The surface of FerE that this antibody Fv covers is built mainly from β-strands and their adjoining loops, bordered by a short helix and the C-terminal end of the chain. It offers hydrophobic side chains interspersed with polar groups and exposed backbone. All structures and outcomes described here are computed, and statements about binding express the predicted quality of the interface, with no experiment behind them.

FerE sequence: MTVYKISLINCMEQTDIECSDDEYIIDAAEKAGVELPYSCRAGACSTCVCLAISGTYDNSDQSFLDDEQISKGYLLACTAYPTSDVTMYTHLEKNLY

Starting design: VH: QVQLQESGPGLVKPSETLSLTCTVSGFTDNLLVIHWVRQAPGKGLEWLGVILDNGSVLYNTPFTSRLTISVDTSKNQFSLKLSSVTAADTAVYYCARFLGSVLYHWGQGTLVTVSS VL: EIVLTQSPDFQSVTPKEKVTITCRASQSVGNLLHWYQQKPDQSPKLLIKHASTLVSGIPSRFSGSGSGTDFTLTINSLEAEDAATYYCQQDYGIPSTFGQGTKLEIK

In silico complex, binder last:
């Protein structure tokens, strides 16, 4: 398994965490003491939505985002695995709608 | 149609601060993501940084000590300030809207010349 | 930083012929590689996104292919209006980077 750097950007703050390729990003954030929004933690709601601006990830476990949202770079941190270093904006649920 | 327009002074003296504004209109999304890119005359494109309309910002590493990118959400205006400029900072400066994981909409660019 | 190297730097071409431009990345960028056209005194214009997806409104003579480290922009049956400089760009990593450009001129 490979450990990647995940850069989480919330307003003026950037926090870097480590996340293995077999670990959900929200779980890695919790281990690092970074609190990300969530509700269902099962990929069935939009509370943990983030926007990726670089890198790749496996978001196949999610069931809430439609194809248009996925194509814009939205992901659900509660069910996403990194497949590279990733830079993403967090706390974006209100921006989804 | 989304439109971006850069504006600022055409000439800046060495050691001073270059200041530019990008005004964005015609968008309907709830989130606006703006990148700044520059192009020295006859040269390629150089990425400077990205900002969200909530003020979240990320800079290209060589510029972190000199570059400030900001937003005035009341006017949908994005600003770029580059301090301590030299002739190497002479370039056309572009703002571009990030949509669908690409730089989809570009402004017309504004040339800034750094000269005595 | 991910370096993108385009080939050729410059090409003089005859109308109606096929043109290919290559972009090689210093490491894999998956399919996060985009192509732009820039005419003199104009801003870049997006042609191809995500390696191979043609942008709405771009003529079908343009196509892109490749993944990982090797990418190609193809212009089938070149037209005079296609004289421009072409850039590839990756946003797989931070910072986003561009290739050095390929200038096409029409004979």

Numbering is sequential along each chain and follows no antibody scheme. Binder residues are marked VH or VL, and unmarked residues belong to FerE.

In the starting design, VH N30 and VH L31 meet the target's C-terminal end at Y97 and N95. VH L52, VH S56 and VH L58 cover I9, C11, Y89 and L92, while VH F98 rests against I53. VL L32, VL Y92 and VL I94 lie over S54, G55, T56, S84 and T87. Each trial makes one change to the working design, meaning the best variant so far, and is judged against it.

Trial 1 makes the change VH G100Y in CDR-H3, where the glycine only grazes S71 and K72 on the target's helix. Predicted binding is much stronger, and the change enters the working design. The tyrosine lies along E68, S71 and K72 and forms a hydrogen bond with E68. It probably helps by covering helix surface that glycine, having no side chain, leaves open.

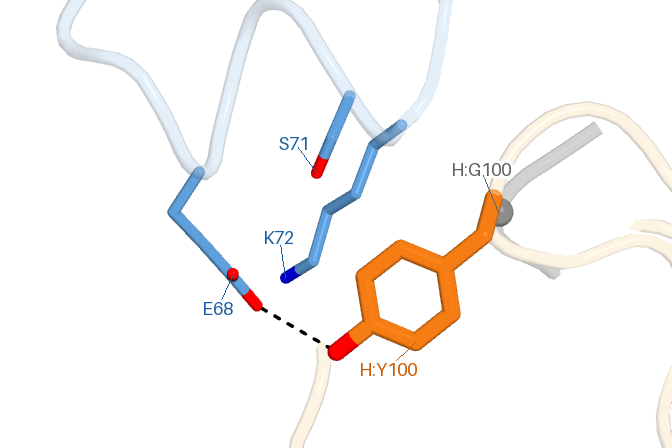
VH G100Y is shown beside FerE E68, S71 and K72, with the old residue in gray, the new one in orange and target residues in blue. Dashes in these pictures mark polar contacts in a single prediction; the text counts only contacts that most of the models share.

Trial 2, VH L99E, replaces the neighboring leucine, which leans against K72. Predicted affinity is lower, so the leucine stays. The glutamate makes only marginal contact with K72 and forms no salt bridge to it. Contacts with L92 and L96 appear elsewhere, but VH F98 loses I53, VH Y100 no longer lies against E68, and VL Y92 loses T56. The nonpolar stem of this lysine seems to be the part worth engaging from this position.

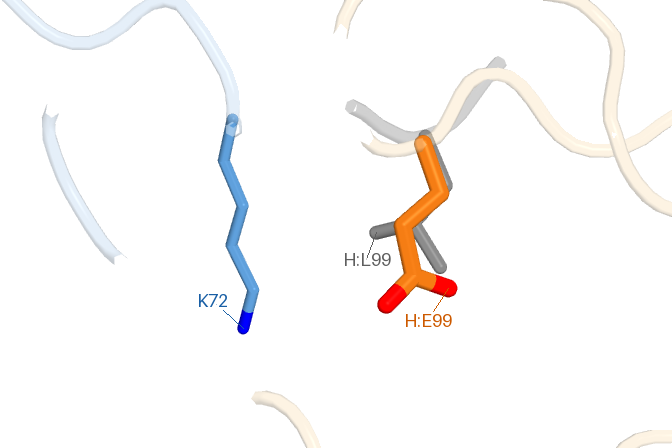
VH L99E is shown with FerE K72.

In trial 3 the change is VH Y104D, at a CDR-H3 position with no persistent target contact. Predicted binding is essentially unchanged, and the tyrosine is retained. The aspartate does not engage FerE either, which likely explains why so different a residue is tolerated, although VH N30 slips away from N95.

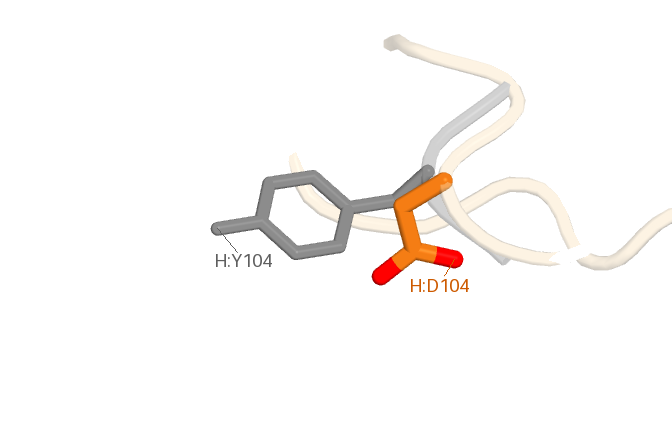
VH Y104D is shown with no FerE residue near enough to draw.

Trial 4 introduces VH S101R, also in CDR-H3, where serine lightly brushes S71, K72 and G73. The change is predicted to strengthen binding greatly and is carried forward. The arginine forms hydrogen bonds with Y57 and the backbone of G55, and it rests against G73. Elsewhere, VH L52 gains contact with L92 and VL I94 with T87, while VH N30 loses N95. Reach is the likely advantage, since arginine can deliver hydrogen-bond donors to loop groups too distant for serine.

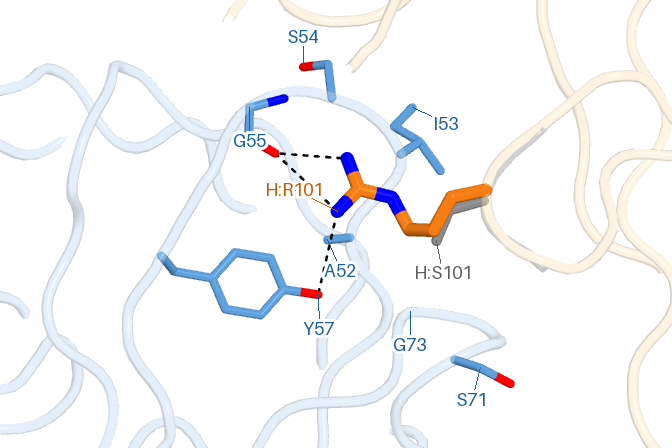
VH S101R is shown among FerE residues including G55, Y57, S71 and G73.

Trial 5 tests VH V33W in CDR-H1, where the valine just reaches L51. Predicted affinity is far lower, and the change is dropped. The tryptophan presses against L51, A52, I53 and Y89, but VH F98 loses I53. VH N30 also stops lying against Y97, though it gains a hydrogen bond to the N95 backbone. The bulky ring appears to win its contacts by crowding other binder residues out of theirs.

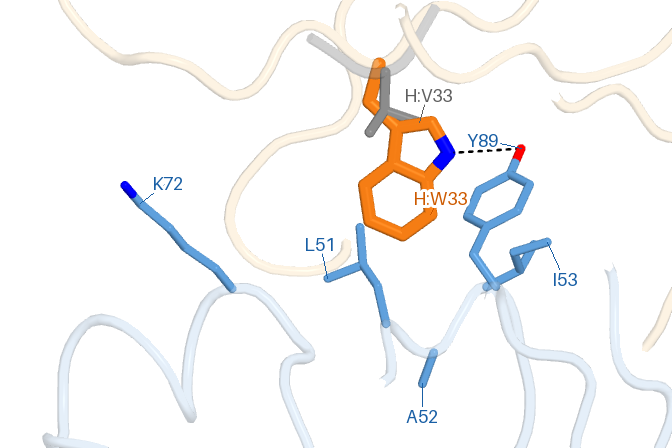
VH V33W is shown with FerE L51, A52, I53, K72 and Y89.

Trial 6, VH F98V, removes the CDR-H3 aromatic ring that sits against I53. Predicted binding is much weaker, so the working design keeps phenylalanine. Valine finds no lasting contact with the target, and VH L99 comes away from K72. Although hydrophobic, valine is probably too short to reach I53, and the ring may also help position the rest of the loop.

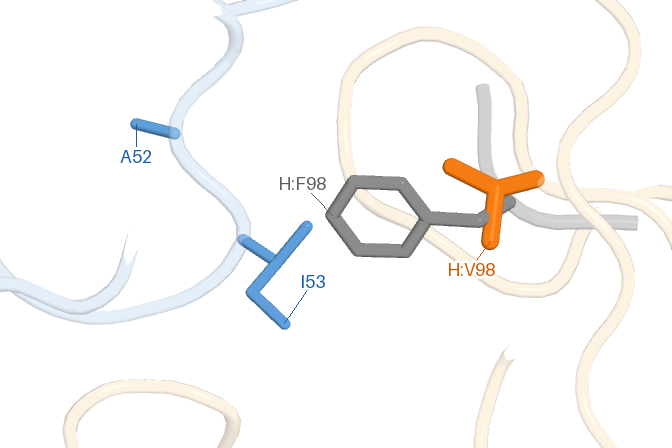
VH F98V is shown next to FerE A52 and I53.

Trial 7 makes the change VL S96Y in CDR-L3, where the serine has no regular contact with FerE. Predicted affinity is higher, and the tyrosine joins VH Y100 and VH R101 in the working design. It forms a hydrogen bond with the backbone of I53. Meanwhile, VH N30 regains N95, and VH S56 shifts its close contact from C11 to N10, bonding to the N10 backbone. The longer side chain plausibly carries a hydroxyl across a gap that serine cannot span, though the VH adjustments may contribute.

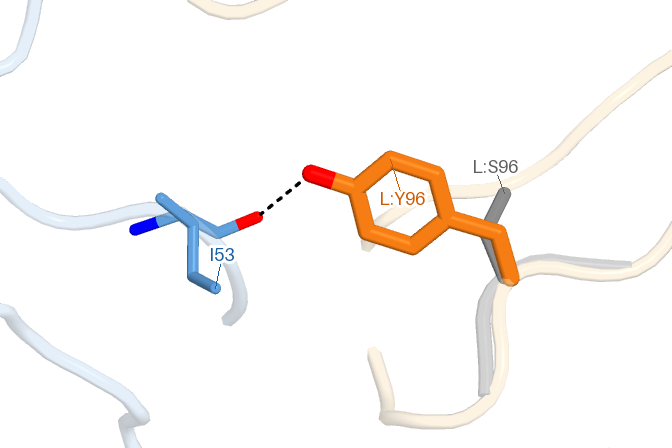
VL S96Y is shown with FerE I53.

Trial 8 is VL Y92H, at a CDR-L3 tyrosine that lies against T56 and S84 while its backbone forms a hydrogen bond with that of G55. Predicted binding stays about level, and the change is not adopted. Histidine preserves the backbone bond but gives up the T56 and S84 contacts, and VH L52 loses L92. This suggests that the tyrosine ring contributes little.

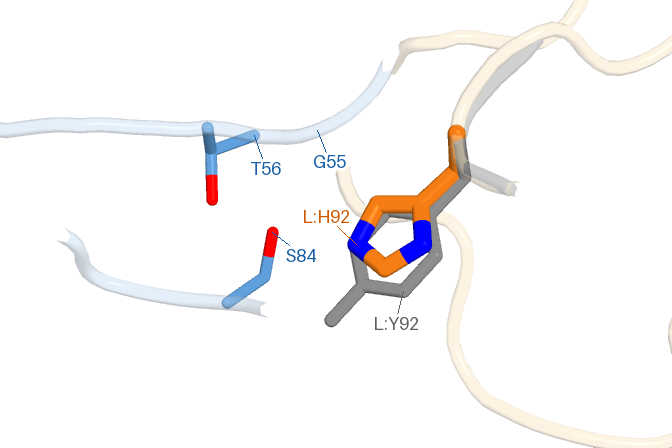
VL Y92H is shown beside FerE G55, T56 and S84.

Trial 9, VL Y92L, puts an aliphatic side chain in place of that same ring over T56 and S84. There is no appreciable difference in predicted affinity, so tyrosine remains. Leucine keeps the backbone bond and settles against G55. VL D91 adds its own backbone bond to G55, while VH R101 loses a contact with K72. Aromatic character seems dispensable here, perhaps because the main chain does the work.

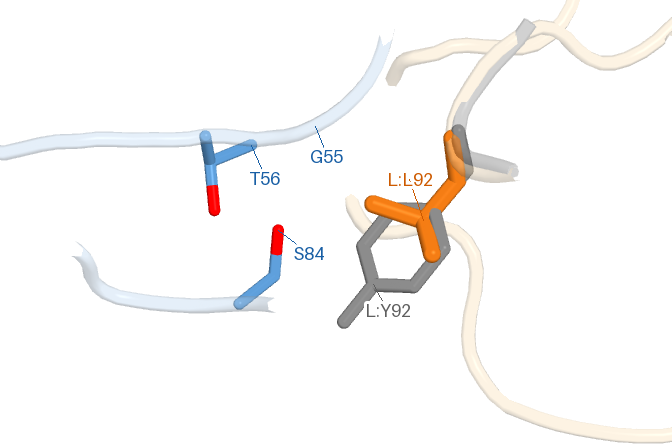
VL Y92L is shown with FerE G55, T56 and S84.

In trial 10, VH L31V shortens a CDR-H1 leucine that touches Y74 and N95 in the working design. Predicted binding is comparable, and the leucine is kept. Valine holds on to N95 but not Y74. VH N30 loses N95, and VH L52 exchanges its L92 contact for a hydrogen bond between its backbone and Y89. These shifts may offset one another, or each may matter little.

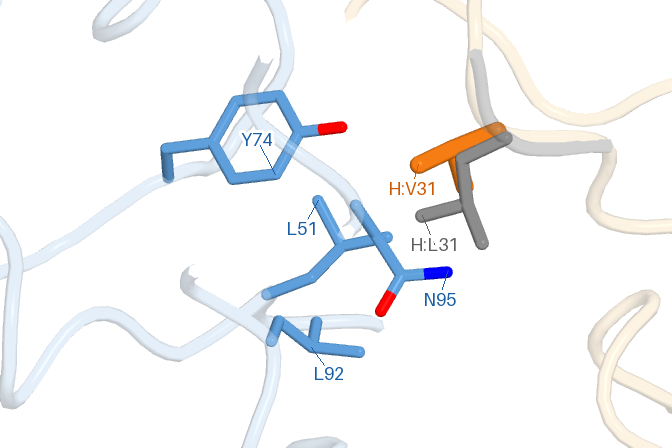
VH L31V is shown among FerE L51, Y74, L92 and N95.

Trial 11 applies VH V33Q to the valine that skims L51. The change is predicted to weaken binding and is set aside. Glutamine makes only glancing contact with L51, I53 and Y89. VH S56 picks up C11, but VH N30, VH L31 and VH L52 lose N95, Y74 and L92, respectively. Together with the tryptophan result, this suggests that a side chain larger than valine unsettles its neighbors, whether it is polar or aromatic.

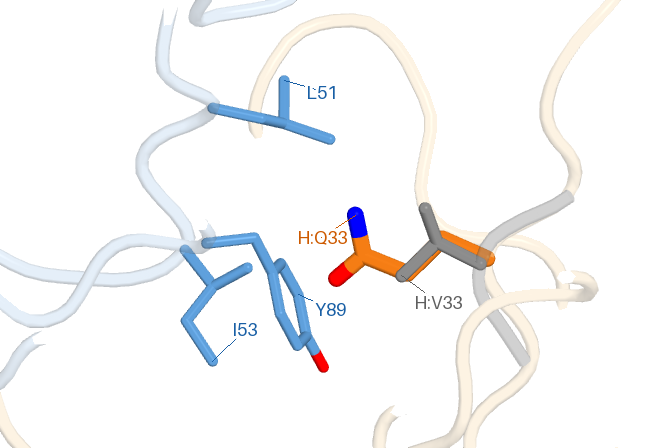
VH V33Q is shown with FerE L51, I53 and Y89.

Trial 12, VH F98P, replaces the phenylalanine resting on I53 with proline. Predicted affinity is lower, and the working design stands. Proline has no sustained target contact. VH D29 loses its salt bridge with K72, and CDR-H1 trades contacts at N95 and Y74 for others at L96 and L92. As with valine, the likely cause is a side chain that cannot reach I53, and proline may also constrain the loop.

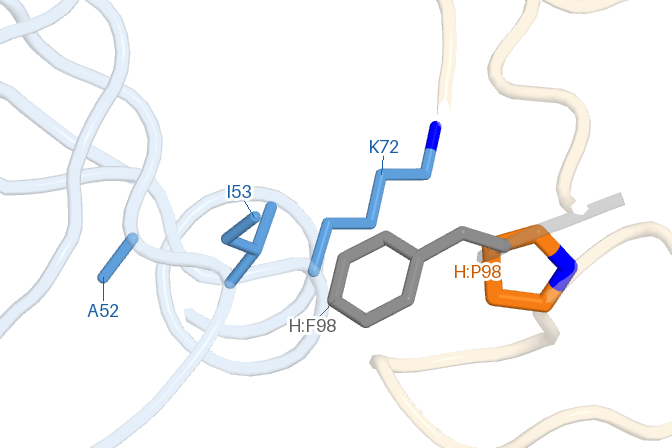
VH F98P is shown near FerE A52, I53 and K72.

Trial 13 makes the change VH S56D in CDR-H2. The serine touches N10 and Y89, forms hydrogen bonds to the backbones of N10 and C11, and bonds to Y89 through its own backbone. Predicted binding is about the same, so serine stays. Aspartate keeps most of this arrangement but bonds to the backbones of C11 and M12. VH V57 gains contact with M12 as VH L52 loses L92. One small polar group apparently substitutes for another.

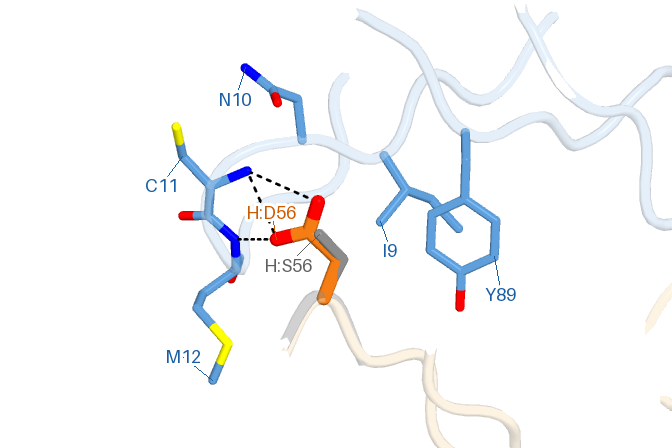
VH S56D is shown with FerE I9, N10, C11, M12 and Y89.

Trial 14, VL Y92N, places a small amide where the tyrosine covers T56 and S84. Predicted affinity hardly moves, and the change is not kept. Asparagine loses those contacts but retains the backbone bond to G55, and VL Y96 comes to rest against I53. That bond survives every substitution tried here, which likely accounts for the position's tolerance.

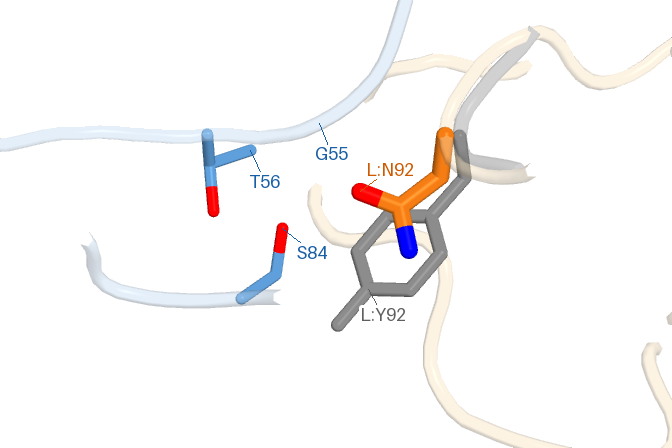
VL Y92N is shown next to FerE G55, T56 and S84.

Trial 15 tests VH N30H in CDR-H1, where asparagine lies against N95 and Y97 and forms a hydrogen bond with the Y97 backbone. Predicted binding is similar, and asparagine is retained. Histidine engages Y97 in the same ways but leaves N95. The N95 contact comes and goes across the trials without tracking their outcomes, so it is probably minor.

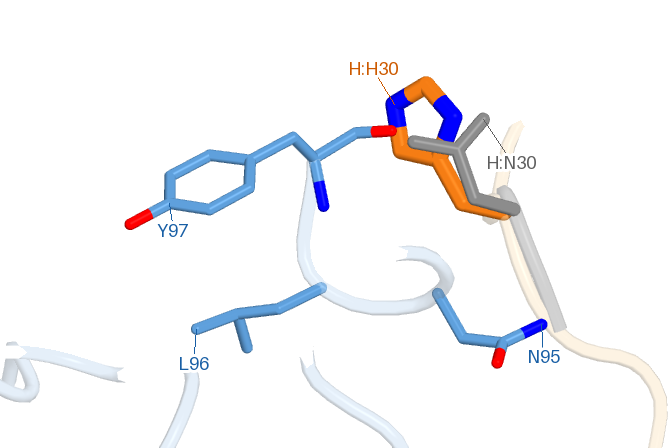
VH N30H is shown with FerE N95, L96 and Y97.

The best design of the series combines VH G100Y, VH S101R and VL S96Y. Its predicted binding is far stronger than that of the starting design, and its interface is modelled with confidence.

Final design: VH: QVQLQESGPGLVKPSETLSLTCTVSGFTDNLLVIHWVRQAPGKGLEWLGVILDNGSVLYNTPFTSRLTISVDTSKNQFSLKLSSVTAADTAVYYCARFLYRVLYHWGQGTLVTVSS VL: EIVLTQSPDFQSVTPKEKVTITCRASQSVGNLLHWYQQKPDQSPKLLIKHASTLVSGIPSRFSGSGSGTDFTLTINSLEAEDAATYYCQQDYGIPYTFGQGTKLEIK

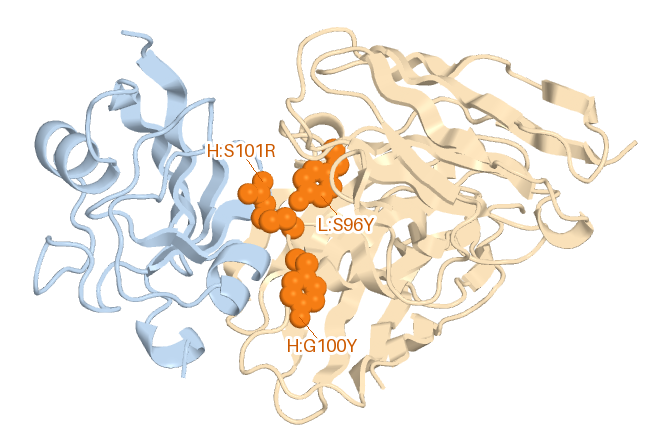
The whole final complex is shown with FerE in pale blue, the binder in pale orange and the side chains that differ from the start as orange spheres.

Against FerE, the predictions favor a binder whose CDR-H3 spans the A52 to Y57 stretch and the helix carrying E68, S71 and K72. They favor a large hydrophobic ring at VH 98 to reach I53, a nonpolar side chain at VH 99 against K72, and tyrosine at VH 100 along the helix. Side chains long enough to bond to the target's exposed backbone also fare well: arginine at VH 101, which in the final model reaches the A52 and G55 backbones as well as Y57, and tyrosine at VL 96, which reaches the I53 backbone.

The predictions allow more freedom at VL 92, VH 30 and VH 56, where each alternative tried keeps hydrogen bonding to the target's backbone. They also tolerate valine at VH 31 and aspartate at VH 104. They disfavor enlarging VH 33 beyond valine, shrinking VH 98, and placing glutamate at VH 99, even with a lysine nearby.